# Reading a nanobody interface on a histidine kinase

Near the end of this histidine kinase sequence sits a helical isoleucine that meets both the framework and the CDR3 loop of a nanobody. The variants below alter the binder around it and along the neighboring helices. Their structures and binding effects, however plausible, are computed rather than measured.

Target: MKLPIIRQFYQTQTAENLEKTLEVLEAFSEFRGTTEEDLNVAGELITNICGALEVHQNVKNGQPERDALNAFAQKVLGSIDR

Starting nanobody: QVQLVESGGGLVQAGGSLRLSCAASGFRLAGAVAAWFRRAPGKEREFVAAINAGDGSTFYTDSVKGRFTISRDHAKNTVSLQMNSLRPEDTAVYYCATRYLRSFEDYWGQGTRVTVSA

Numbering runs sequentially along each chain, not by an antibody scheme. Each candidate is built from, and compared with, the current lead, the best design so far. Changed residues are always the binder's, and the partners they touch are the target's.

## CDR3 and the surface around target Ile80

The first candidate combines N52F in CDR2 with T98D in CDR3, where Asn52 grazes Val76 and Thr98 grazes Ile80. The pair is predicted to impair binding, so the starting design remains the lead. No reliable pose emerges, though a carboxylate near hydrophobic Ile80 or the bulky new ring could be responsible.

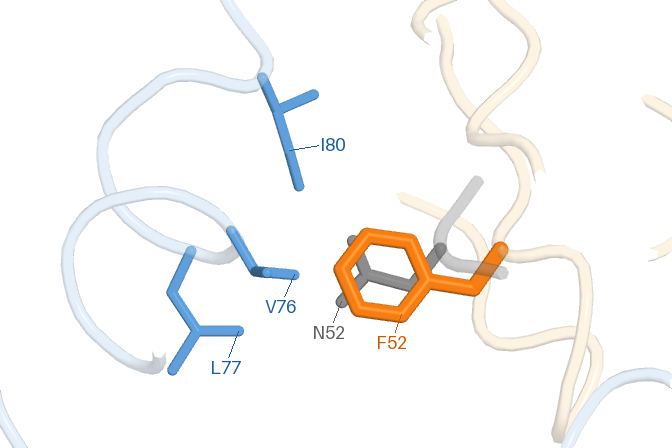
N52F beside target Val76, Leu77 and Ile80, with the old side chain gray, the new one orange and target residues blue. These views use one predicted model apiece and draw its polar contacts as dashes; the discussion ignores those that don't recur across predictions.

Next come T98V and R102I in CDR3. Thr98 lies at the edge of Ile80, while Arg102 forms salt bridges with Glu19 and Glu26 and rests against Leu22. This candidate is far more likely to bind, by the model, and becomes the current lead. Ile102 sits against Glu26 and Ile46, Val98 still only brushes Ile80, and binder Arg99 gains a hydrogen bond to the Lys75 backbone. Nonpolar packing may outweigh salt bridges that compete with water, but neither change is tested alone.

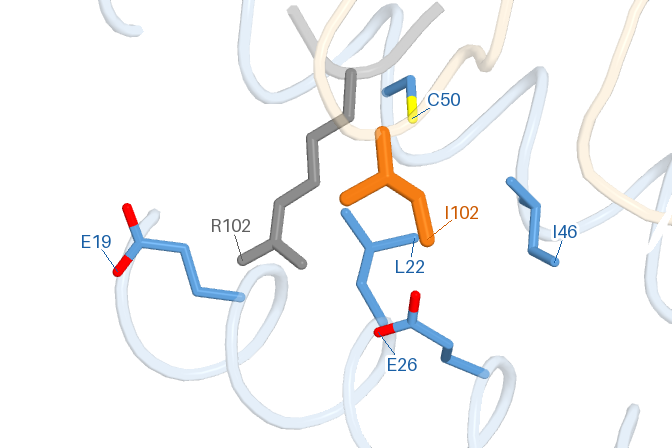
R102I among target Glu19, Leu22, Glu26 and Ile46.

V98T, R99G, F104W and D106T rework CDR3 together. Val98 skims Ile80, Arg99 and Asp106 lean on it, and Arg99 and Phe104 contact Lys75. The calculation strongly disfavors the set and finds no dependable pose. Glycine removes the arginine's packing and may loosen the loop.

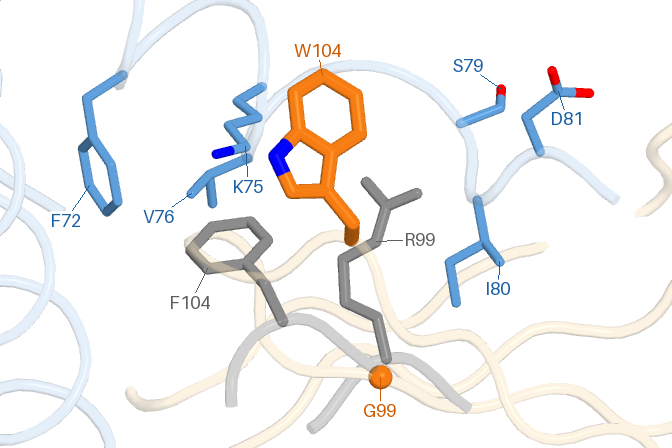
F104W and R99G laid onto the lead's pose, near target Phe72, Lys75 and Ile80.

Y100S and F104W replace a tyrosine hydrogen-bonded to Glu26 and a phenylalanine lying against Lys75. Together they are expected to hurt. Trp104 hydrogen-bonds to Glu54 and touches Phe72 and Lys75, and CDR2 gains hydrogen bonds, but Ser100 has no steady partner. Binder Arg28 also loses Ser29, and binder His74 its backbone bond to Glu36, so the losses may outweigh the gains.

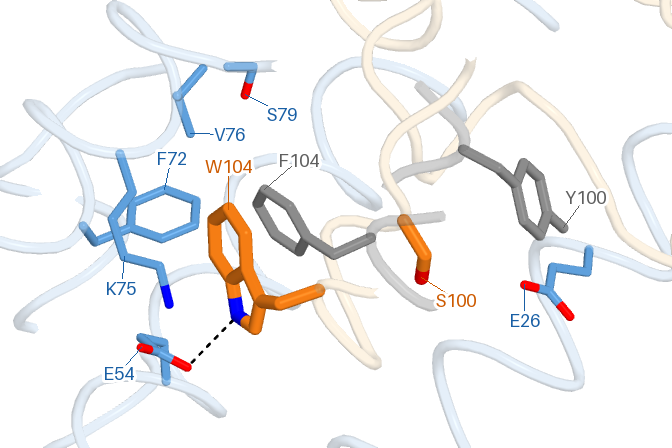
F104W and Y100S with target Glu26, Glu54, Phe72 and Lys75.

## CDR1, CDR2 and the helix around target Gly43

G54N and V98S alter two light contacts: Gly54 of CDR2 skims Asn40, Gly43 and Glu44, and Val98 skims Ile80. The result is computed to be very unfavorable, with no trustworthy pose. Glycine permits close approaches and unusual backbone angles, either of which this loop may need.

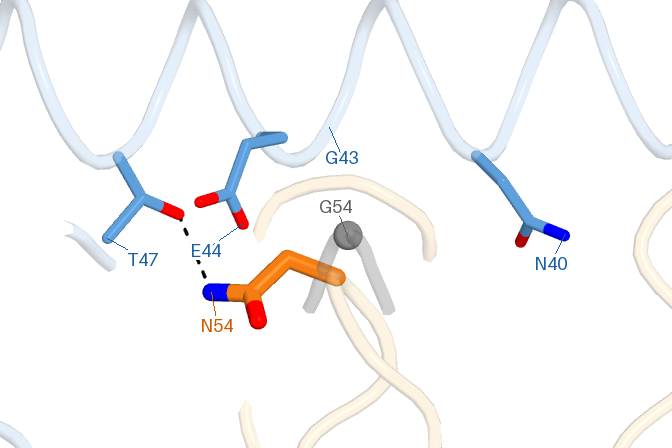
G54N facing target Asn40, Gly43, Glu44 and Thr47.

V33L and G54H enlarge a CDR1 valine that grazes Ile80 and the same glycine. Binding is predicted to be greatly impaired. The model cannot place the nanobody with confidence, so crowding is only a guess.

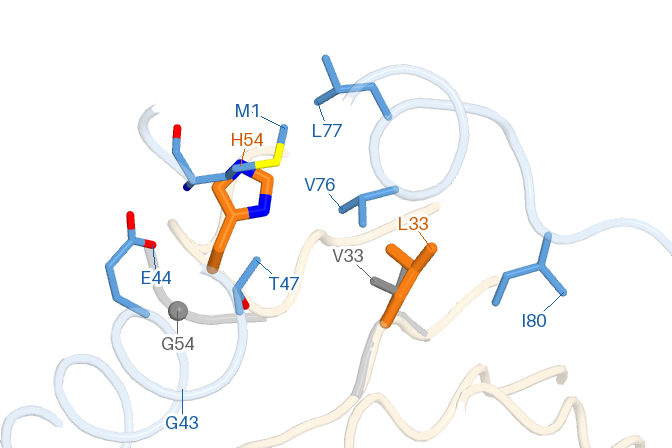
G54H and V33L superimposed on the lead's pose, near target Gly43, Glu44 and Ile80.

Another candidate carries G31N, A53F, G54R and L101I. Gly31 brushes Ile46, Ala53 and Gly54 skim the helix around Gly43, and Leu101 presses on Thr47. By the model, it is much less likely to bind. No convincing pose results, perhaps because larger side chains hold the loops away from the helix.

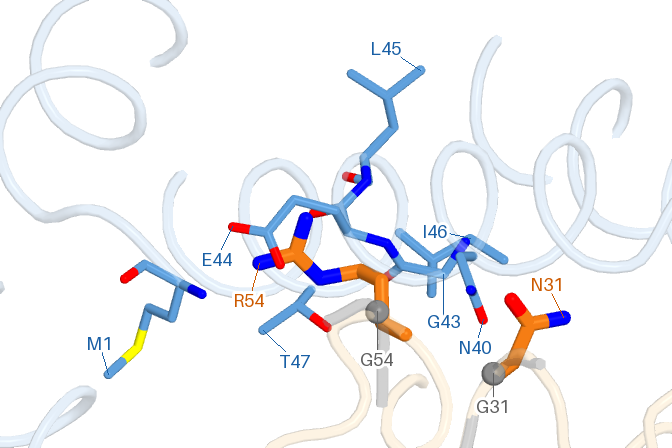
G54R and G31N laid onto the lead's pose, along target Gly43, Glu44 and Ile46.

G31F and G54S replace the same glycines, one near Ile46 and the other near Gly43. The pair is expected to hurt considerably. Yet Phe31 lies against Glu26, Ser29, Ala42, Gly43 and Ile46, and Ser54 meets Thr47. Binder Arg28 loses its bond to the Ser29 backbone, but the contacts hardly explain so large a drop.

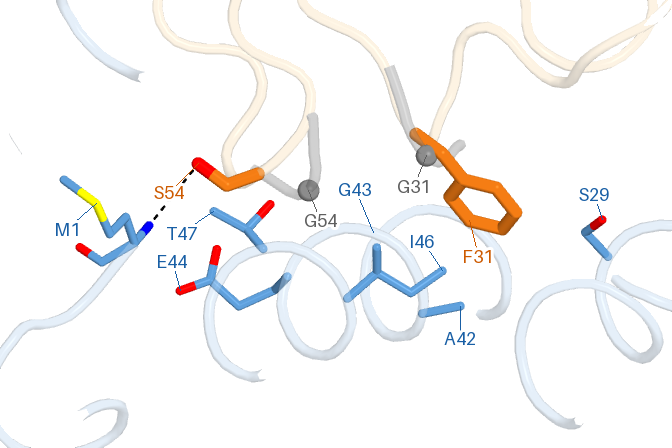
G31F and G54S with target Ser29, Gly43, Ile46 and Thr47.

V33Y and Y100H change the valine bordering Ile80 and the tyrosine bonded to Glu26. They are heavily disfavored by the calculation, and the pose is uncertain. Tyrosine may be too large at 33, or the shorter histidine may miss Glu26.

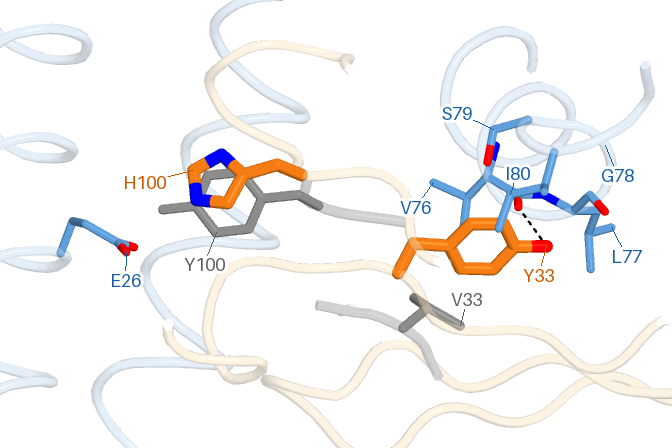
V33Y and Y100H near target Glu26, Val76 and Ile80.

R28H comes with G54R. In CDR1, Arg28 bonds to the Ser29 backbone and lies along Ser29 and Glu30, while Gly54 borders Gly43. This pairing is predicted to impair binding severely and yields no reliable pose. Histidine lacks arginine's reach and steady positive charge, which may compound the loss of glycine.

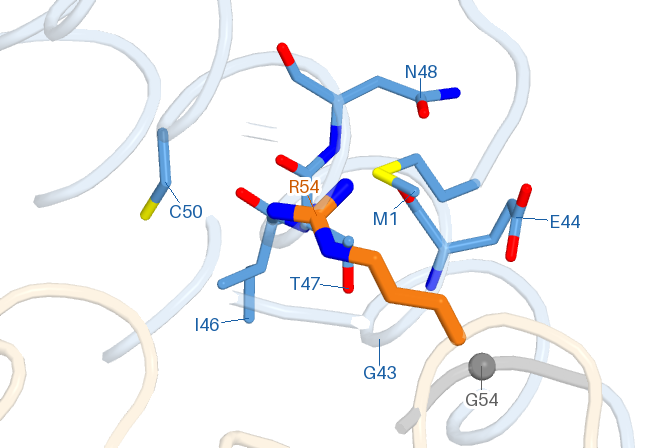
G54R superimposed on the lead's pose, beside target Gly43, Glu44 and Thr47.

R28L, A30H, A35F and G54H alter those two positions plus Ala30, which rests on Leu39, and Ala35, which grazes Ile80. The combination is computed to be highly unfavorable. Without a credible pose, added bulk and the lost arginine both remain possible causes.

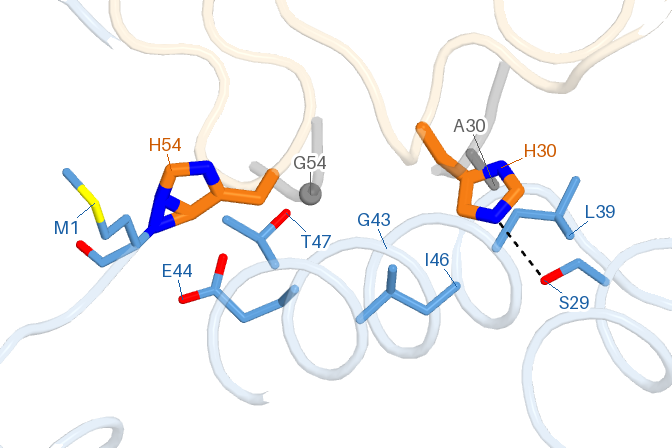
G54H and A30H near target Ser29, Leu39 and Gly43.

## The patch around target Lys75 and its neighbors

G54Q and F104E replace the glycine beside Gly43 and the ring against Lys75. The model rates this candidate far less likely to bind and leaves its placement unresolved. Glutamate could pair with lysine in principle, but it gives up aromatic packing, and the glutamine may be costly too.

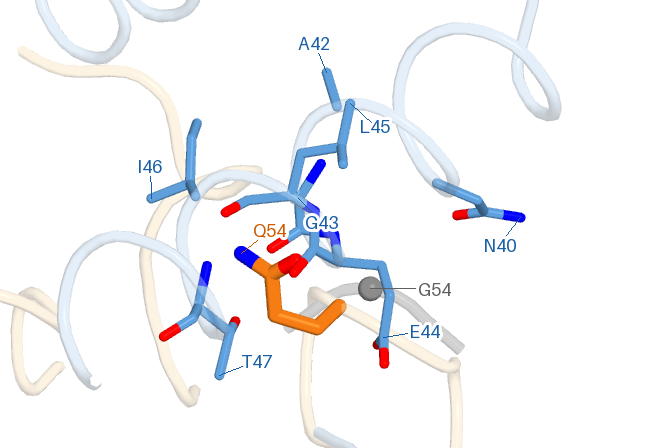
G54Q laid onto the lead's pose, by target Asn40, Gly43 and Glu44.

N52V and F104Y act where Asn52 brushes Val76 and Leu77 and Phe104 meets Lys75. The calculation disfavors them. Tyr104 keeps the lysine contact, while Val52 has no lasting partner, a small difference that leaves the cause unclear.

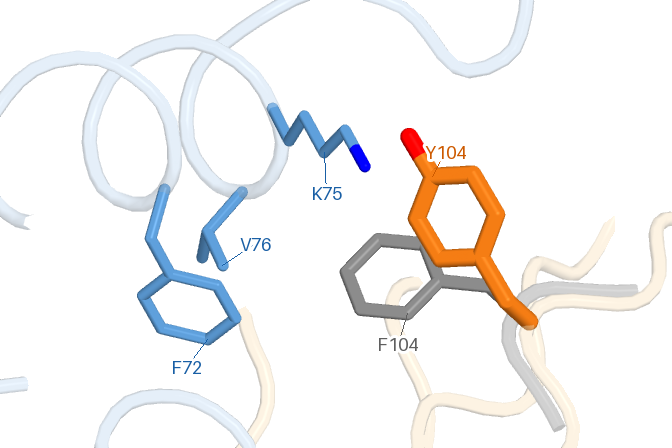
F104Y beside target Phe72, Lys75 and Val76.

A30I, Y100S, I102R and F104W span both CDR1 and CDR3. Beforehand, Ala30 touches Leu39, Tyr100 bonds to Glu26, Ile102 meets Glu26 and Ile46, and Phe104 rests on Lys75. The set is predicted to improve binding and is carried forward as the current lead. Ile30 nestles against Ser29, Gly43 and Ile46, and Arg102 touches Leu22 and forms a salt bridge with Glu26. Trp104 bonds to Glu54 and covers Phe72, Lys75 and Val76. Since Y100S and F104W are disfavored as a pair, the difference lies with A30I, I102R or both, plausibly through fuller packing or charge pairing.

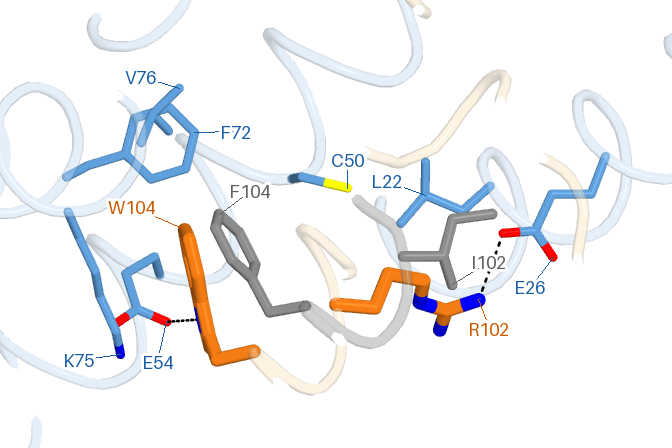
F104W and I102R with target Leu22, Glu26, Glu54 and Phe72.

## The target's tail and the helical face

V98T and D106R change the valine skimming Ile80 and an aspartate that leans on Ile80 and bonds to the Asp81 backbone. They are expected to help, and both enter the current lead. Arg106 bonds to the Arg82 backbone, while Thr98 has no steady contact. The binder's framework Phe37 and Phe47 reach Asp81, and its Arg102 regains Glu19, though Trp104 leaves Glu54. A positive charge may suit the neighborhood of Asp81 better than a negative one.

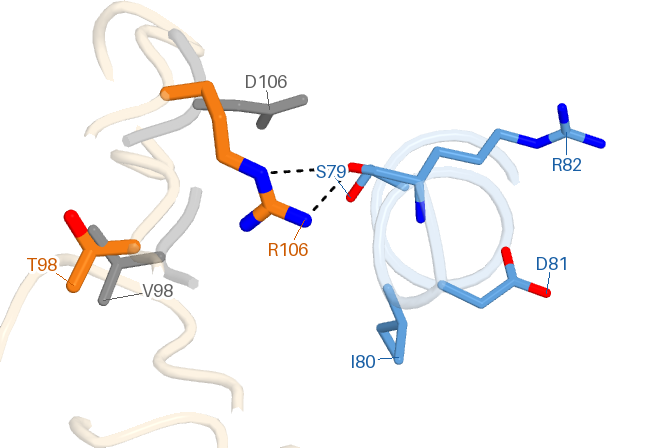
D106R and V98T beside target Ile80, Asp81 and Arg82.

R28T and G54N replace the arginine holding Ser29 and Glu30 and the glycine skimming the helix from Asn40 to Thr47. The outcome is computed to be strongly unfavorable. Thr28 still bonds to Ser29, and Asn54 presses on Gly43, Glu44 and Thr47. However, binder Asn52 and Asp55 lose hydrogen bonds to Thr47 and Met1, suggesting that a side chain at 54 displaces CDR2.

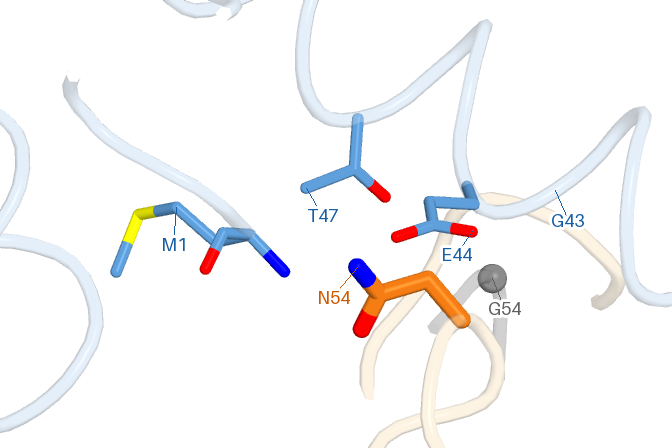
G54N with target Met1, Gly43, Glu44 and Thr47.

A50T and F59M lie in CDR2, where Ala50 grazes Ile80 and Phe59 covers Leu77 and Ile80. This candidate is less likely to bind, by the model. Both new residues touch Ile80, but Met59 misses Leu77, so the broad ring may fit this nonpolar patch better.

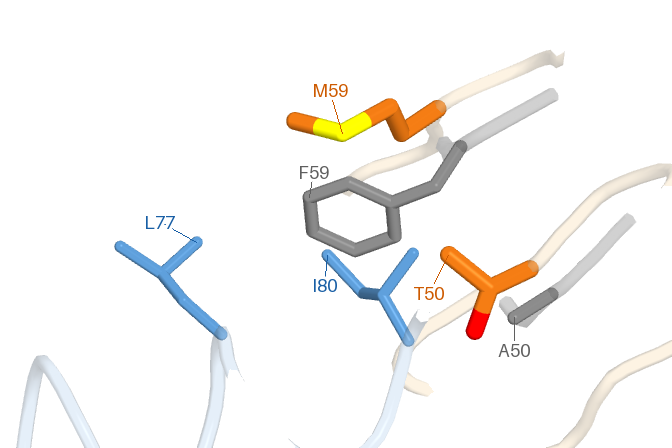
F59M and A50T near target Leu77 and Ile80.

L101V and R106S shorten a leucine set against Thr47, Cys50 and Val76 and the arginine bonded to the Arg82 backbone. They are expected to hurt greatly. Val101 keeps only Cys50, Ser106 merely brushes Ile80, and the framework loses Asp81. New backbone hydrogen bonds from CDR2 apparently cannot offset the lost reach.

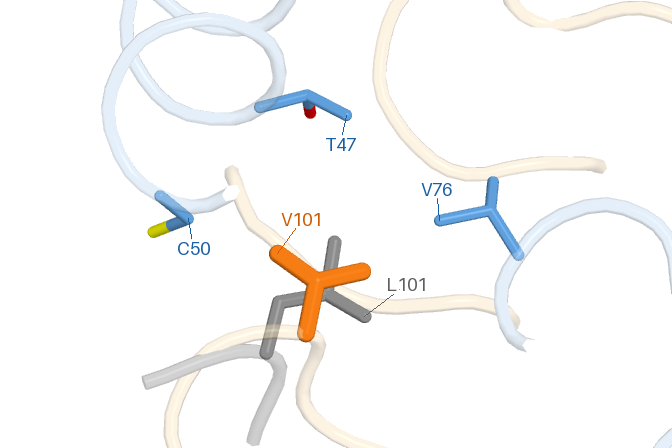
L101V among target Thr47, Cys50 and Val76.

## The whole interface

The best design is the lead produced by V98T and D106R. It differs from the start by A30I, Y100S, F104W and D106R, has a confidently modelled interface, and is predicted to be far more likely to bind.

Final nanobody: QVQLVESGGGLVQAGGSLRLSCAASGFRLIGAVAAWFRRAPGKEREFVAAINAGDGSTFYTDSVKGRFTISRDHAKNTVSLQMNSLRPEDTAVYYCATRSLRSWERYWGQGTRVTVSA

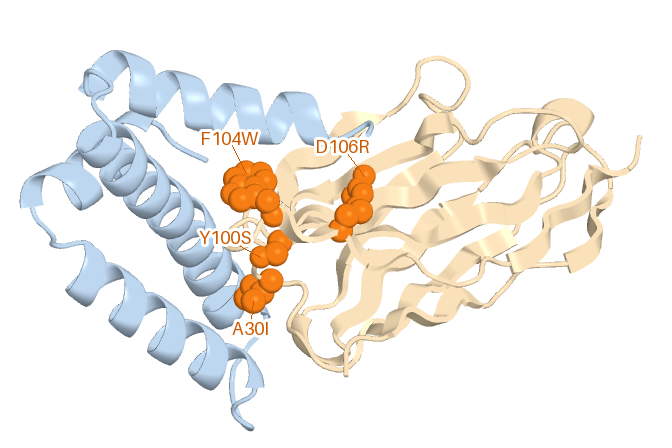
The final complex, with the target pale blue, the binder pale orange and side chains that differ from the start as orange spheres.

The predictions favor a binder that lays large nonpolar side chains along the target's helices: Ile30 on Gly43 and Ile46, Leu101 on Thr47, Cys50 and Val76, Trp104 on Phe72 and Lys75, and Phe47 and Phe59 around Ile80. They favor long, positive side chains around that core, with binder Arg28 at Ser29, Arg102 at Glu19, and Arg99 and Arg106 at the Arg82 backbone, although isoleucine also serves at 102 in an earlier lead. Polar Asn52 and Asp55 supply CDR2's hydrogen bonds.

Above all, the predictions argue for keeping binder Gly54: every candidate replacing it fares far worse, though always alongside other changes. Candidates that enlarge Gly31 or Val33, replace Arg28 or shorten Leu101 are likewise disfavored. Added contacts alone are a poor guide, since a gain in one loop can come with losses in another.